Target, a DUF4326 domain-containing protein from Streptomyces: MPSRIQRRRTAGWRKPEGCVIVDRTSRFGNPFTVVAAIEARSYTESEARQYTVSAFKQWLAGSRAEWTSEEADRKRERILAGLPLLVGHDLACACAPRALCHADVLLEWATAPDLDERIAKARKHVDRQRAADGLDPMHSSGEAA
Starting binder, a 65-residue minibinder: SAKEELKRVLDFMKFYIELEGVKDKKVLDALKYYTEEYEKAKTEEEFERLFKEAAAFQFDNFFKQ

Structure prediction before any mutation:
Amino acid sequence: MPSRIQRRRTAGWRKPEGCVIVDRTSRFGNPFTVVAAIEARSYTESEARQYTVSAFKQWLAGSRAEWTSEEADRKRERILAGLPLLVGHDLACACAPRALCHADVLLEWATAPDLDERIAKARKHVDRQRAADGLDPMHSSGEAA
Amino acid sequence: SAKEELKRVLDFMKFYIELEGVKDKKVLDALKYYTEEYEKAKTEEEFERLFKEAAAFQFDNFFKQ
């Protein structure tokens, strides 16, 4: 059963075989930062961690509410397209084992039996919200061509 | 601005309801209430008060573990 594991920087730590690192050195990093959350909402550090994981969860599912930009839409799509690569792998992040982490969100997607349907649904949600903002769809424009 | 931040909170709630198929009366009533207050508010002070309230609701019901 795939699980979340803690990536450590201590001497002697090695990435387990078959593990995927999902921190900001990879495409799977959480773009919602604790620093930005504290700055925007005056959260404590603990509250900001809760916010950033929740924002990541909703954003990955297709919400444009917390970050409404073309950059955000492209970044989300890179993650969505990569989710099949996570299937069957343990996911490593720097977070403490009991801390909330975006890796738990990724694991939920990667272990879902309906992963492909979830990805398609997220893409549909993005395009609906883009249309409401007067933007071209990202996923259906290729069909019109 | 506080108006823009309140709008973000409302958009989050709308999305959450759609995504989860939410029937929770507390969440649905909060969205209705804050949407109505958003439409009525006119001053930055009114928007600041509403945003503070809505953001606290959002945290307590969607972000808090």
């Amino acid at each position: 059963m795939p699980s979340r594991i803690q990536r450590r920087r201590t001497a002697g730590w090695r990435k387990p075989e078959g593990c995927v690192i999902v921190d900001r050195t990879s495409r799977f990093g959480n773009p919602f930062t604790v620093v930005a959350a504290i700055e925007a909402r005056s959260y404590t550090e603990s509250e900001a961690r809760q916010y950033t994981v929740s924002a990541f969860k909703q954003w990955l599912a297709g919400s444009r509410a917390e970050w409404t930009s073309e950059e955000a839409d492209r970044k989300r799509e890179r993650i969505l397209a990569g989710l099949p690569l996570l299937v069957g792998h343990d996911l490593a992040c720097a977070c403490a084992p009991r801390a909330l982490c975006h890796a738990d969100v990724l694991l939920e997607w990667a272990t879902a039996p309906d992963l492909d349907e979830r990805i398609a649904k997220a893409r549909k949600h993005v395009d609906r919200q883009r249309a409401a903002d007067g933007l071209d769809p990202m996923h259906s424009s290729g069909e019109a061509a | 601005s506080a108006k823009e931040e309140l709008k973000r909170v409302l958009d989050f709630m709308k999305f959450y309801i759609e995504l989860e198929g939410v029937k929770d009366k507390k969440v649905l009533d909060a969205l209705k209430y804050y949407t109505e207050e958003y439409e009525k508010a006119k001053t930055e002070e009114e928007f600041e008060r509403l945003f503070k309230e809505a953001a606290a609701f959002q945290f307590d019901n969607f972000f808090k573990q």

The site on the target combines helix residues (A40, R41, E47 to A61, K121 to Q129) with loop residues (S42, Y43, S63 to E66, L100). It is mixed in character: R41, K121 and R128 are positive, E47 and E66 negative, and Y43, Y51 and A61 offer surface for nonpolar side chains.

The starting binder meets it with helix 1, helix 3 and the loop at its end. On helix 1, D11 lies against target A65, F12 against Q58 and E66, F15 against A61, G62, S63 and H125, Y16 against Q58, and L19 against A61, while E18 forms a salt bridge with R128. On helix 3, Q58 hydrogen-bonds to target R41, F59 packs among Y43, E47 and Q50, and F63 sits on Y51 and S54. Q65, in the loop, uses its backbone to hydrogen-bond to Q50 and also rests on L100.

Every structure and every ranking here is the output of a prediction model; nothing has been tested at the bench. The starting binder is the first template, and a mutant replaces it only if it ranks better.

## F15H/F59Y/F63M

This mutant scores far below the template, which stays. All three mutations replace phenylalanines: F15 on helix 1, over A61, G62, S63 and H125 of the target, and F59 and F63 on helix 3, over Y43, E47 and Q50 and over Y51 and S54. The model no longer settles on a binding pose, so no new contacts can be read. One possible contributor is the hydroxyl of Y59, which adds polarity and size to a ring already packed among target side chains.

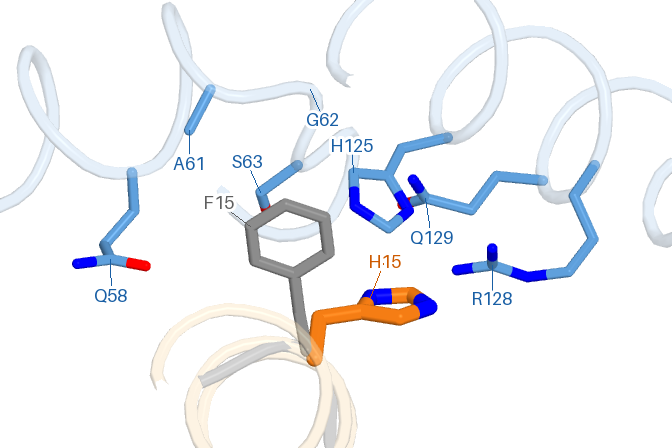
F15H laid onto the earlier design's pose, with the old side chain gray, the new one orange, and target residues Q58, A61, G62, S63, H125, R128 and Q129 blue. Here and below, any dashes link polar atoms that lie close in one sampled model; the description keeps to bonds found in a majority of the models.

## R8K/D11E/F51G

Predicted affinity is lower for this mutant, and the template is kept. R8 on helix 1 only grazes target A65 and E66, and F51 on helix 3 makes similarly light contact with R41; D11 packs against A65. K8 and E11 both preserve charge, but G51 removes a whole side chain and probably loosens the helix. The pose is not resolved with confidence, so the three effects cannot be separated.

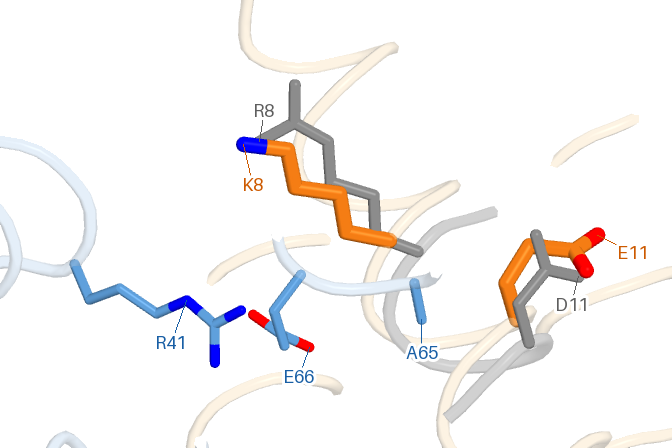
R8K and D11E beside target residues R41, A65 and E66.

## F12Q/F15W/F63W

Computed binding goes down, by a large margin, and the template stands. In the template, F12 covers target Q58 and E66, F15 covers the stretch from A61 to S63 plus H125, and F63 covers Y51 and S54. The mutant keeps aromatic rings at 15 and 63, in larger form, but gives up the one at 12. Q12 probably covers its neighbours less well than the nonpolar ring does, though the lost pose leaves the blame shared.

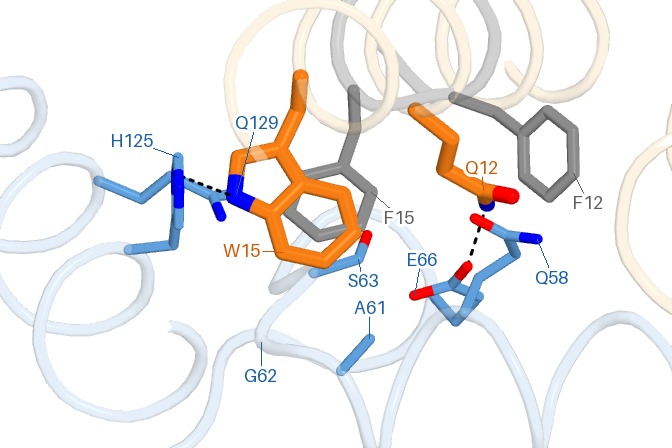
F15W and F12Q, with target residues Q58, A61, G62, S63, E66, H125 and Q129.

## R8W/L19Q/F63L

The model ranks this mutant far worse, so the template does not change. R8 sits at the edge of the interface near target A65 and E66, L19 packs against A61 from helix 1, and F63 lies on Y51 and S54 from helix 3. No dependable pose survives. Q19 puts a polar group where a nonpolar side chain meets an alanine, a plausible cost, but W8 and L63 change at the same time.

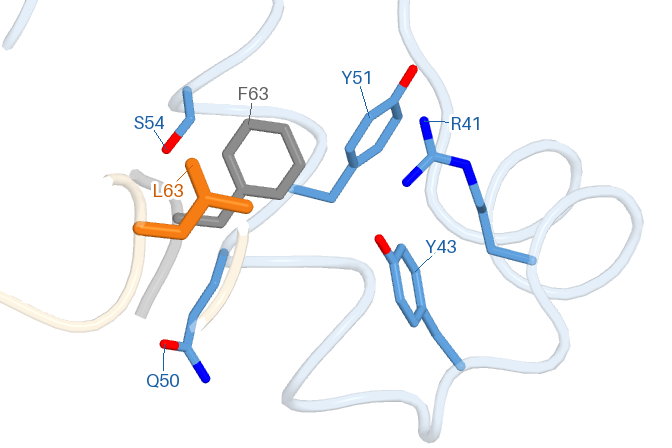
F63L laid onto the earlier design's pose, near target residues R41, Y43, Q50, Y51 and S54.

## Q58V/F59M/Q65N

These mutations are predicted to diminish binding severely, and the template remains. Q58 and F59 are neighbours on helix 3: the first hydrogen-bonds to target R41, the second packs on Y43, E47 and Q50. Q65 holds Q50 through its backbone and touches L100. V58 has no side-chain group that can hydrogen-bond to R41, which likely hurts. What M59 and N65 add to the loss is hidden, because the pose is gone.

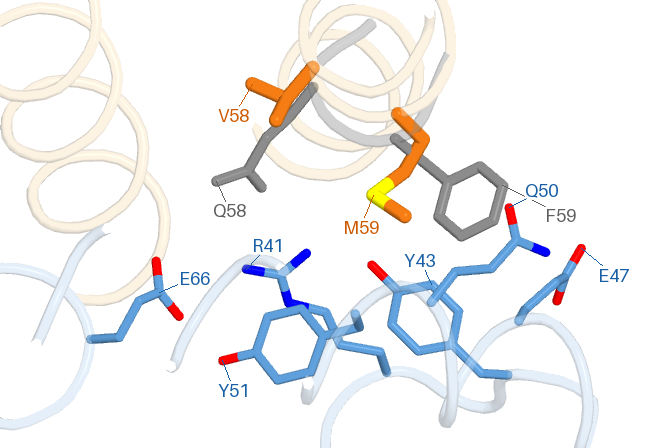
F59M and Q58V laid onto the earlier design's pose, with target residues R41, Y43, E47, Q50, Y51 and E66.

## F15Y/F59W/K64Q

Far lower predicted affinity results, and the template carries on. F15 and F59 are both buried against the target, F15 near A61 and H125 and F59 near Y43 and E47, while K64 in the loop only brushes Q50. Both large positions stay aromatic, yet the model finds no reliable pose. W59 may simply be too bulky for the space F59 fills.

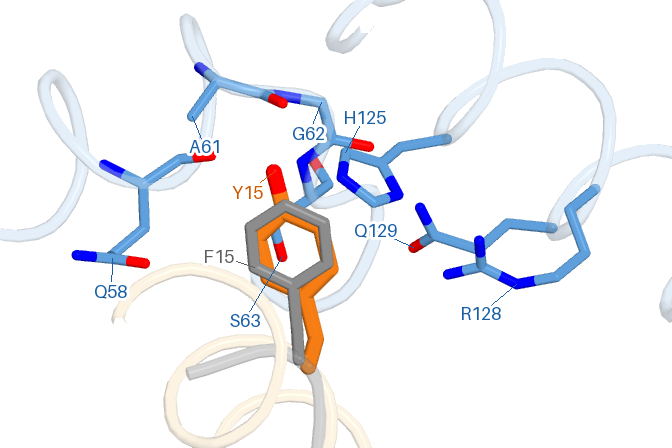
F15Y laid onto the earlier design's pose, facing target residues Q58, A61, G62, S63, H125, R128 and Q129.

## R8K/V9I/L19Y

This mutant ranks better than the template and becomes the new one. All three mutations are on helix 1. K8 keeps the light contact that R8 had with target A65 and E66. V9 only skims R41, whereas I9 packs against it, as F51 on helix 3 now does too. Y19 trades the contact of L19 with A61 for a slight one with H125. The gain most likely comes from the extra nonpolar surface around R41, but the mutations are not tested apart.

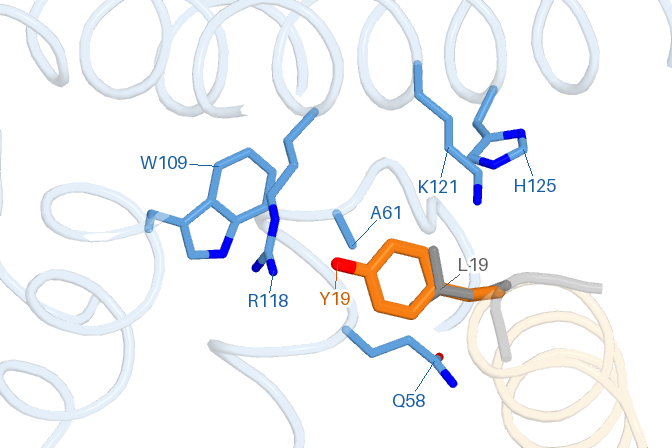
L19Y among target residues Q58, A61, W109, R118, K121 and H125.

## Q58E/F59S/F63P

Against the new template, this mutant scores far below, and it is not carried forward. The mutations follow one face of helix 3, where Q58 hydrogen-bonds to target R41, F59 packs on Y43, E47 and Q50, and F63 reaches Q50, Y51 and S54. The pose is lost. Proline fits poorly within a helix, so P63 may disturb the backbone as well as remove a ring; S59 also strips away most of a large side chain.

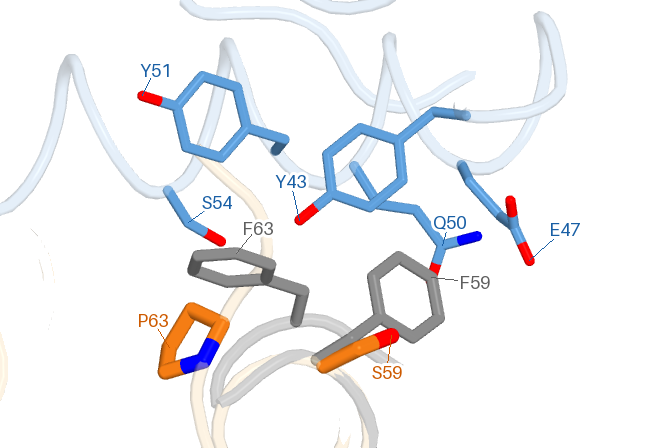
F63P and F59S laid onto the earlier design's pose, with target residues Y43, E47, Q50, Y51 and S54.

## F51V/Q58L/F63Y

Predicted affinity is lower, and the template holds. Here the pose survives, so the changes can be followed. V51 touches target R41 and A40 only lightly, where F51 packed on R41. L58 loses the hydrogen bond to R41 and keeps slight contact with R41 and Y43. Y63 still lies on Y51 and S54 and gains a hydrogen bond to E66. E5 newly meets A40 and R41, but Q65 leaves L100. The weaker hold on R41 is the likeliest reason, since L58 cannot replace the hydrogen bond.

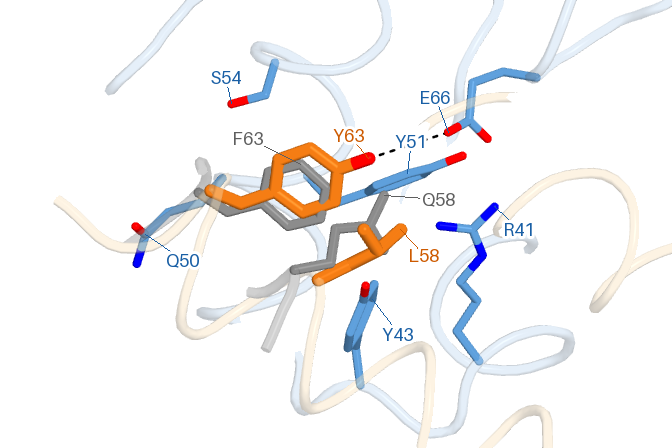
F63Y and Q58L, shown with target residues R41, Y43, Q50, Y51, S54 and E66.

## F12E/Y19L/F59Y

The model puts this mutant far below the template, which is retained. F12 packs on target Q58 and also hydrogen-bonds to it through its backbone; Y19 lightly meets H125; F59 sits among Y43, E47 and Q50. L19 restores the starting residue, while E12 brings a negative charge close to target E66, where repulsion is plausible. With no trustworthy pose, the shares of the three mutations stay unknown.

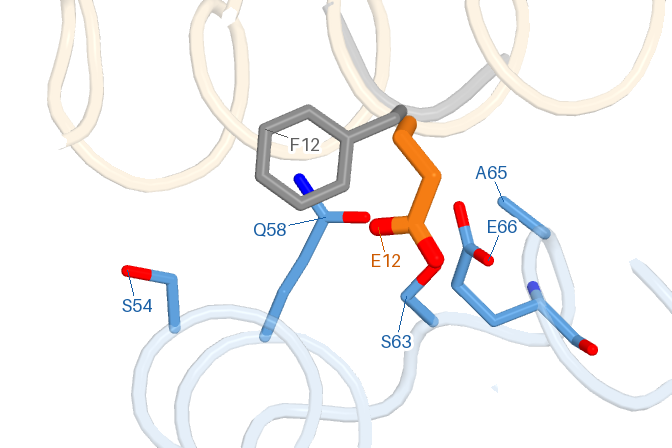
F12E laid onto the earlier design's pose, with target residues S54, Q58, S63, A65 and E66.

## I9T/F12S/Q65V

Computed binding falls, and the template is unchanged. T9 only grazes target R41, where I9 packed. S12 swaps the ring of F12 for hydrogen bonds to Q58 and E66. V65 keeps every contact of Q65, including the backbone hydrogen bond to Q50. Elsewhere E20 gains a salt bridge with K57, and D11 comes away from A65. The new polar contacts seem not to repay the nonpolar surface lost at 9 and 12.

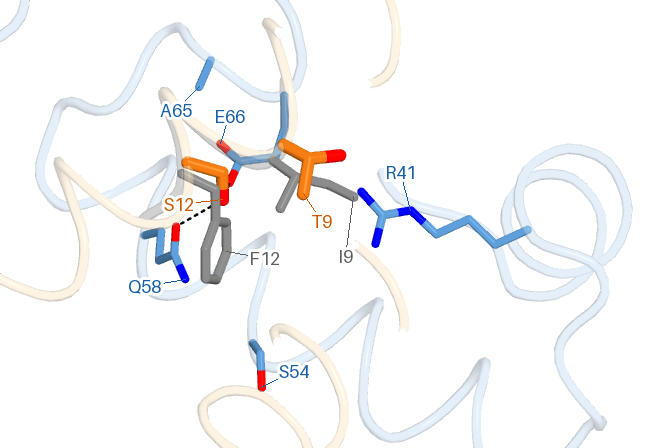
F12S and I9T near target residues R41, S54, Q58, A65 and E66.

## E20K/A55S/F63W

A large drop in predicted affinity follows, and the template stays in place. E20 on helix 1 has no steady partner on the target, and A55 on helix 3 just reaches R41, so F63, on Q50, Y51 and S54, is the only major contact altered. The larger ring of W63 may not fit there, but the pose is lost and the contacts cannot confirm it.

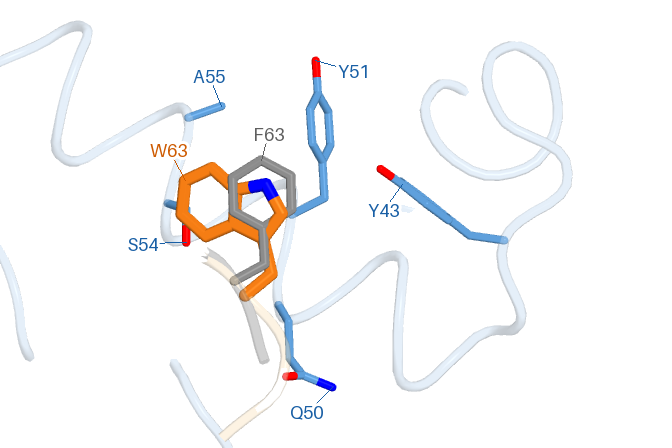
F63W laid onto the earlier design's pose, beside target residues Y43, Q50, Y51, S54 and A55.

## F15K/F62E/F63H

This mutant ranks far worse, leaving the template as it was. F15 packs on target Q58, A61, G62, S63 and H125; F62 lightly touches S54; F63 covers Q50, Y51 and S54. Three phenylalanines become polar or charged at once, and no firm pose remains. Losing so much nonpolar surface together is a reasonable explanation, though not one that singles out a position.

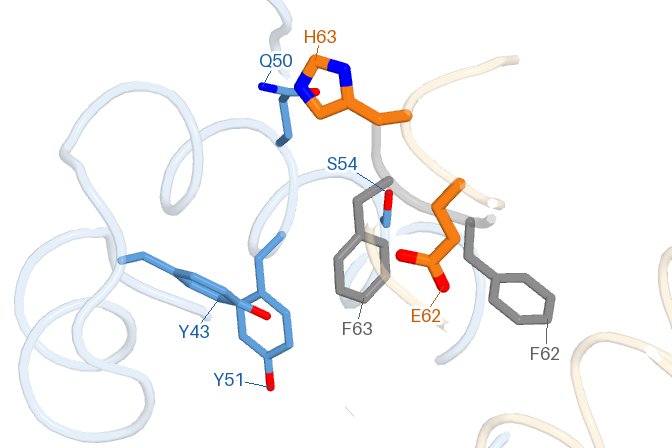
F63H and F62E laid onto the earlier design's pose, with target residues Y43, Q50, Y51 and S54.

## F15Q/A55K/F63L

The mutations are together predicted to boost binding by a large margin, and this mutant becomes the template. Q15 gives up the broad packing of F15 but hydrogen-bonds to target S63 and to the backbone of R64 and A65, and it rests on A65 and Q129. K55 hydrogen-bonds to the backbone of R41 and packs on R41 and Y43, where A55 made only light contact. L63 keeps Y51 and S54, loses Q50, and adds a backbone hydrogen bond to S54. Nearby, F12 regains E66, E18 hydrogen-bonds to Q129, and Y19 reaches K121. The new polar contacts at 15 and 55 probably matter most, but no mutant isolates them.

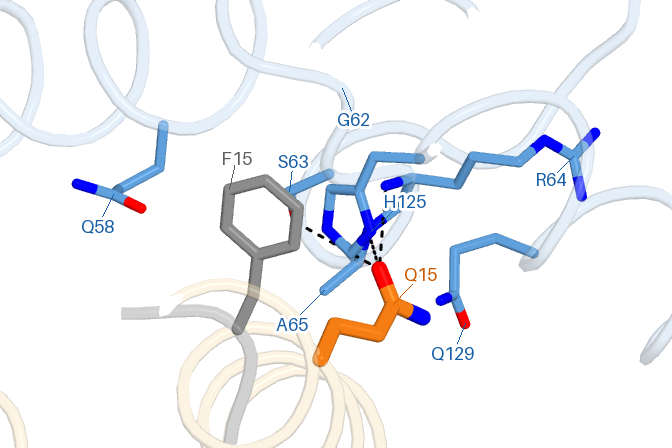
F15Q among target residues Q58, G62, S63, R64, A65, H125 and Q129.

## Q15Y/F59R/Q65T

Compared with the new template, this mutant scores far below and is dropped. Q15 holds target S63, R64 and A65 by hydrogen bonds; F59 packs on Y43, E47 and Q50; Q65 hydrogen-bonds to Q50 through its backbone and to S54, and lies on L100. Y15 loses the amide behind the first set, and R59 replaces a nonpolar ring with a charge. Either could explain the lost pose.

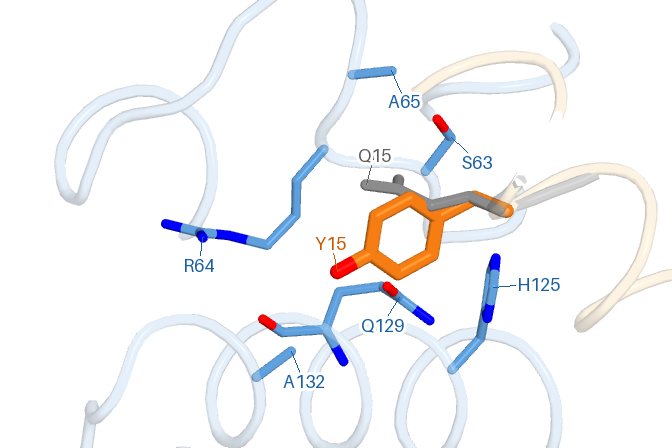
Q15Y laid onto the earlier design's pose, with target residues S63, R64, A65, H125, Q129 and A132.

## I9R/D11S/F59Y

Predicted affinity is far lower, and the template is kept. I9 packs on target R41, D11 on A65, and F59 on Y43, E47 and Q50. R9 sets a positive charge beside the positive R41, so repulsion is likely. S11 and Y59 change in the same mutant, and the missing pose prevents any finer accounting.

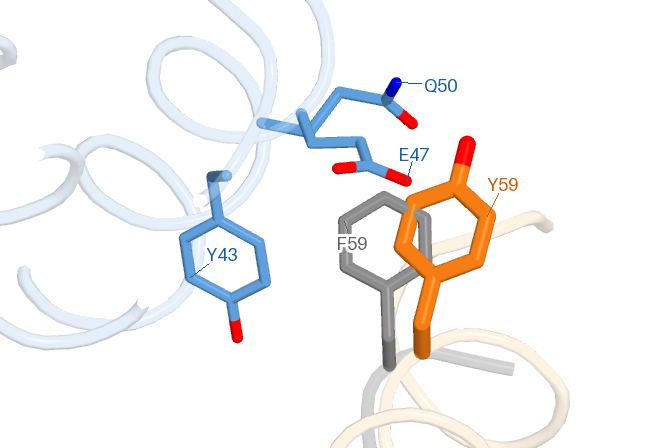
F59Y laid onto the earlier design's pose, near target residues Y43, E47 and Q50.

## The design that ranks best

The F15Q/A55K/F63L mutant, built on R8K/V9I/L19Y, ranks best overall, far better than the starting binder, and its predicted interface is confident.

Final binder: SAKEELKKILDFMKQYIEYEGVKDKKVLDALKYYTEEYEKAKTEEEFERLFKEAKAFQFDNFLKQ

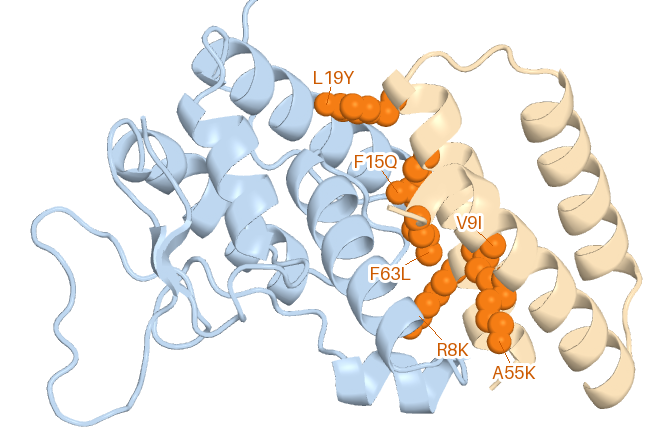
The whole final complex, target pale blue and binder pale orange, with side chains that differ from the start as orange spheres.

## What this target wants from a binder

The predictions favor a nonpolar anchor on helix 3. F59, set among target Y43, E47 and Q50, is never replaced without a large loss, whether by Y, W, M, S or R, although other mutations always accompany it. Position 63, over Y51 and S54, is more dependent on context: L63 appears in one far worse mutant and in the best one, while W, M, H, P and Y all come with losses.

Target R41 is best met from several sides: nonpolar I9 and F51, the hydrogen bond from Q58, K55 on its backbone, and a salt bridge from E5 in the final model. The predictions disfavor T or R at 9, G or V at 51, and V, E or L at 58.

On helix 1, an aromatic at 12 is favored over Q, E or S, and D11 over E or S. Position 15 suits Q, which hydrogen-bonds to the loop from S63 to A65; H, W, Y and K there all accompany large losses. Y19 appears in both improved mutants and finally touches A61, K121 and H125. Q65 is worth keeping, although V65 preserves its contacts.

The main things to avoid are bulk or charge at 59, a positive charge at 9, and proline at 63. Because the mutations came in threes, each of these is a lean in the predictions, not an isolated effect.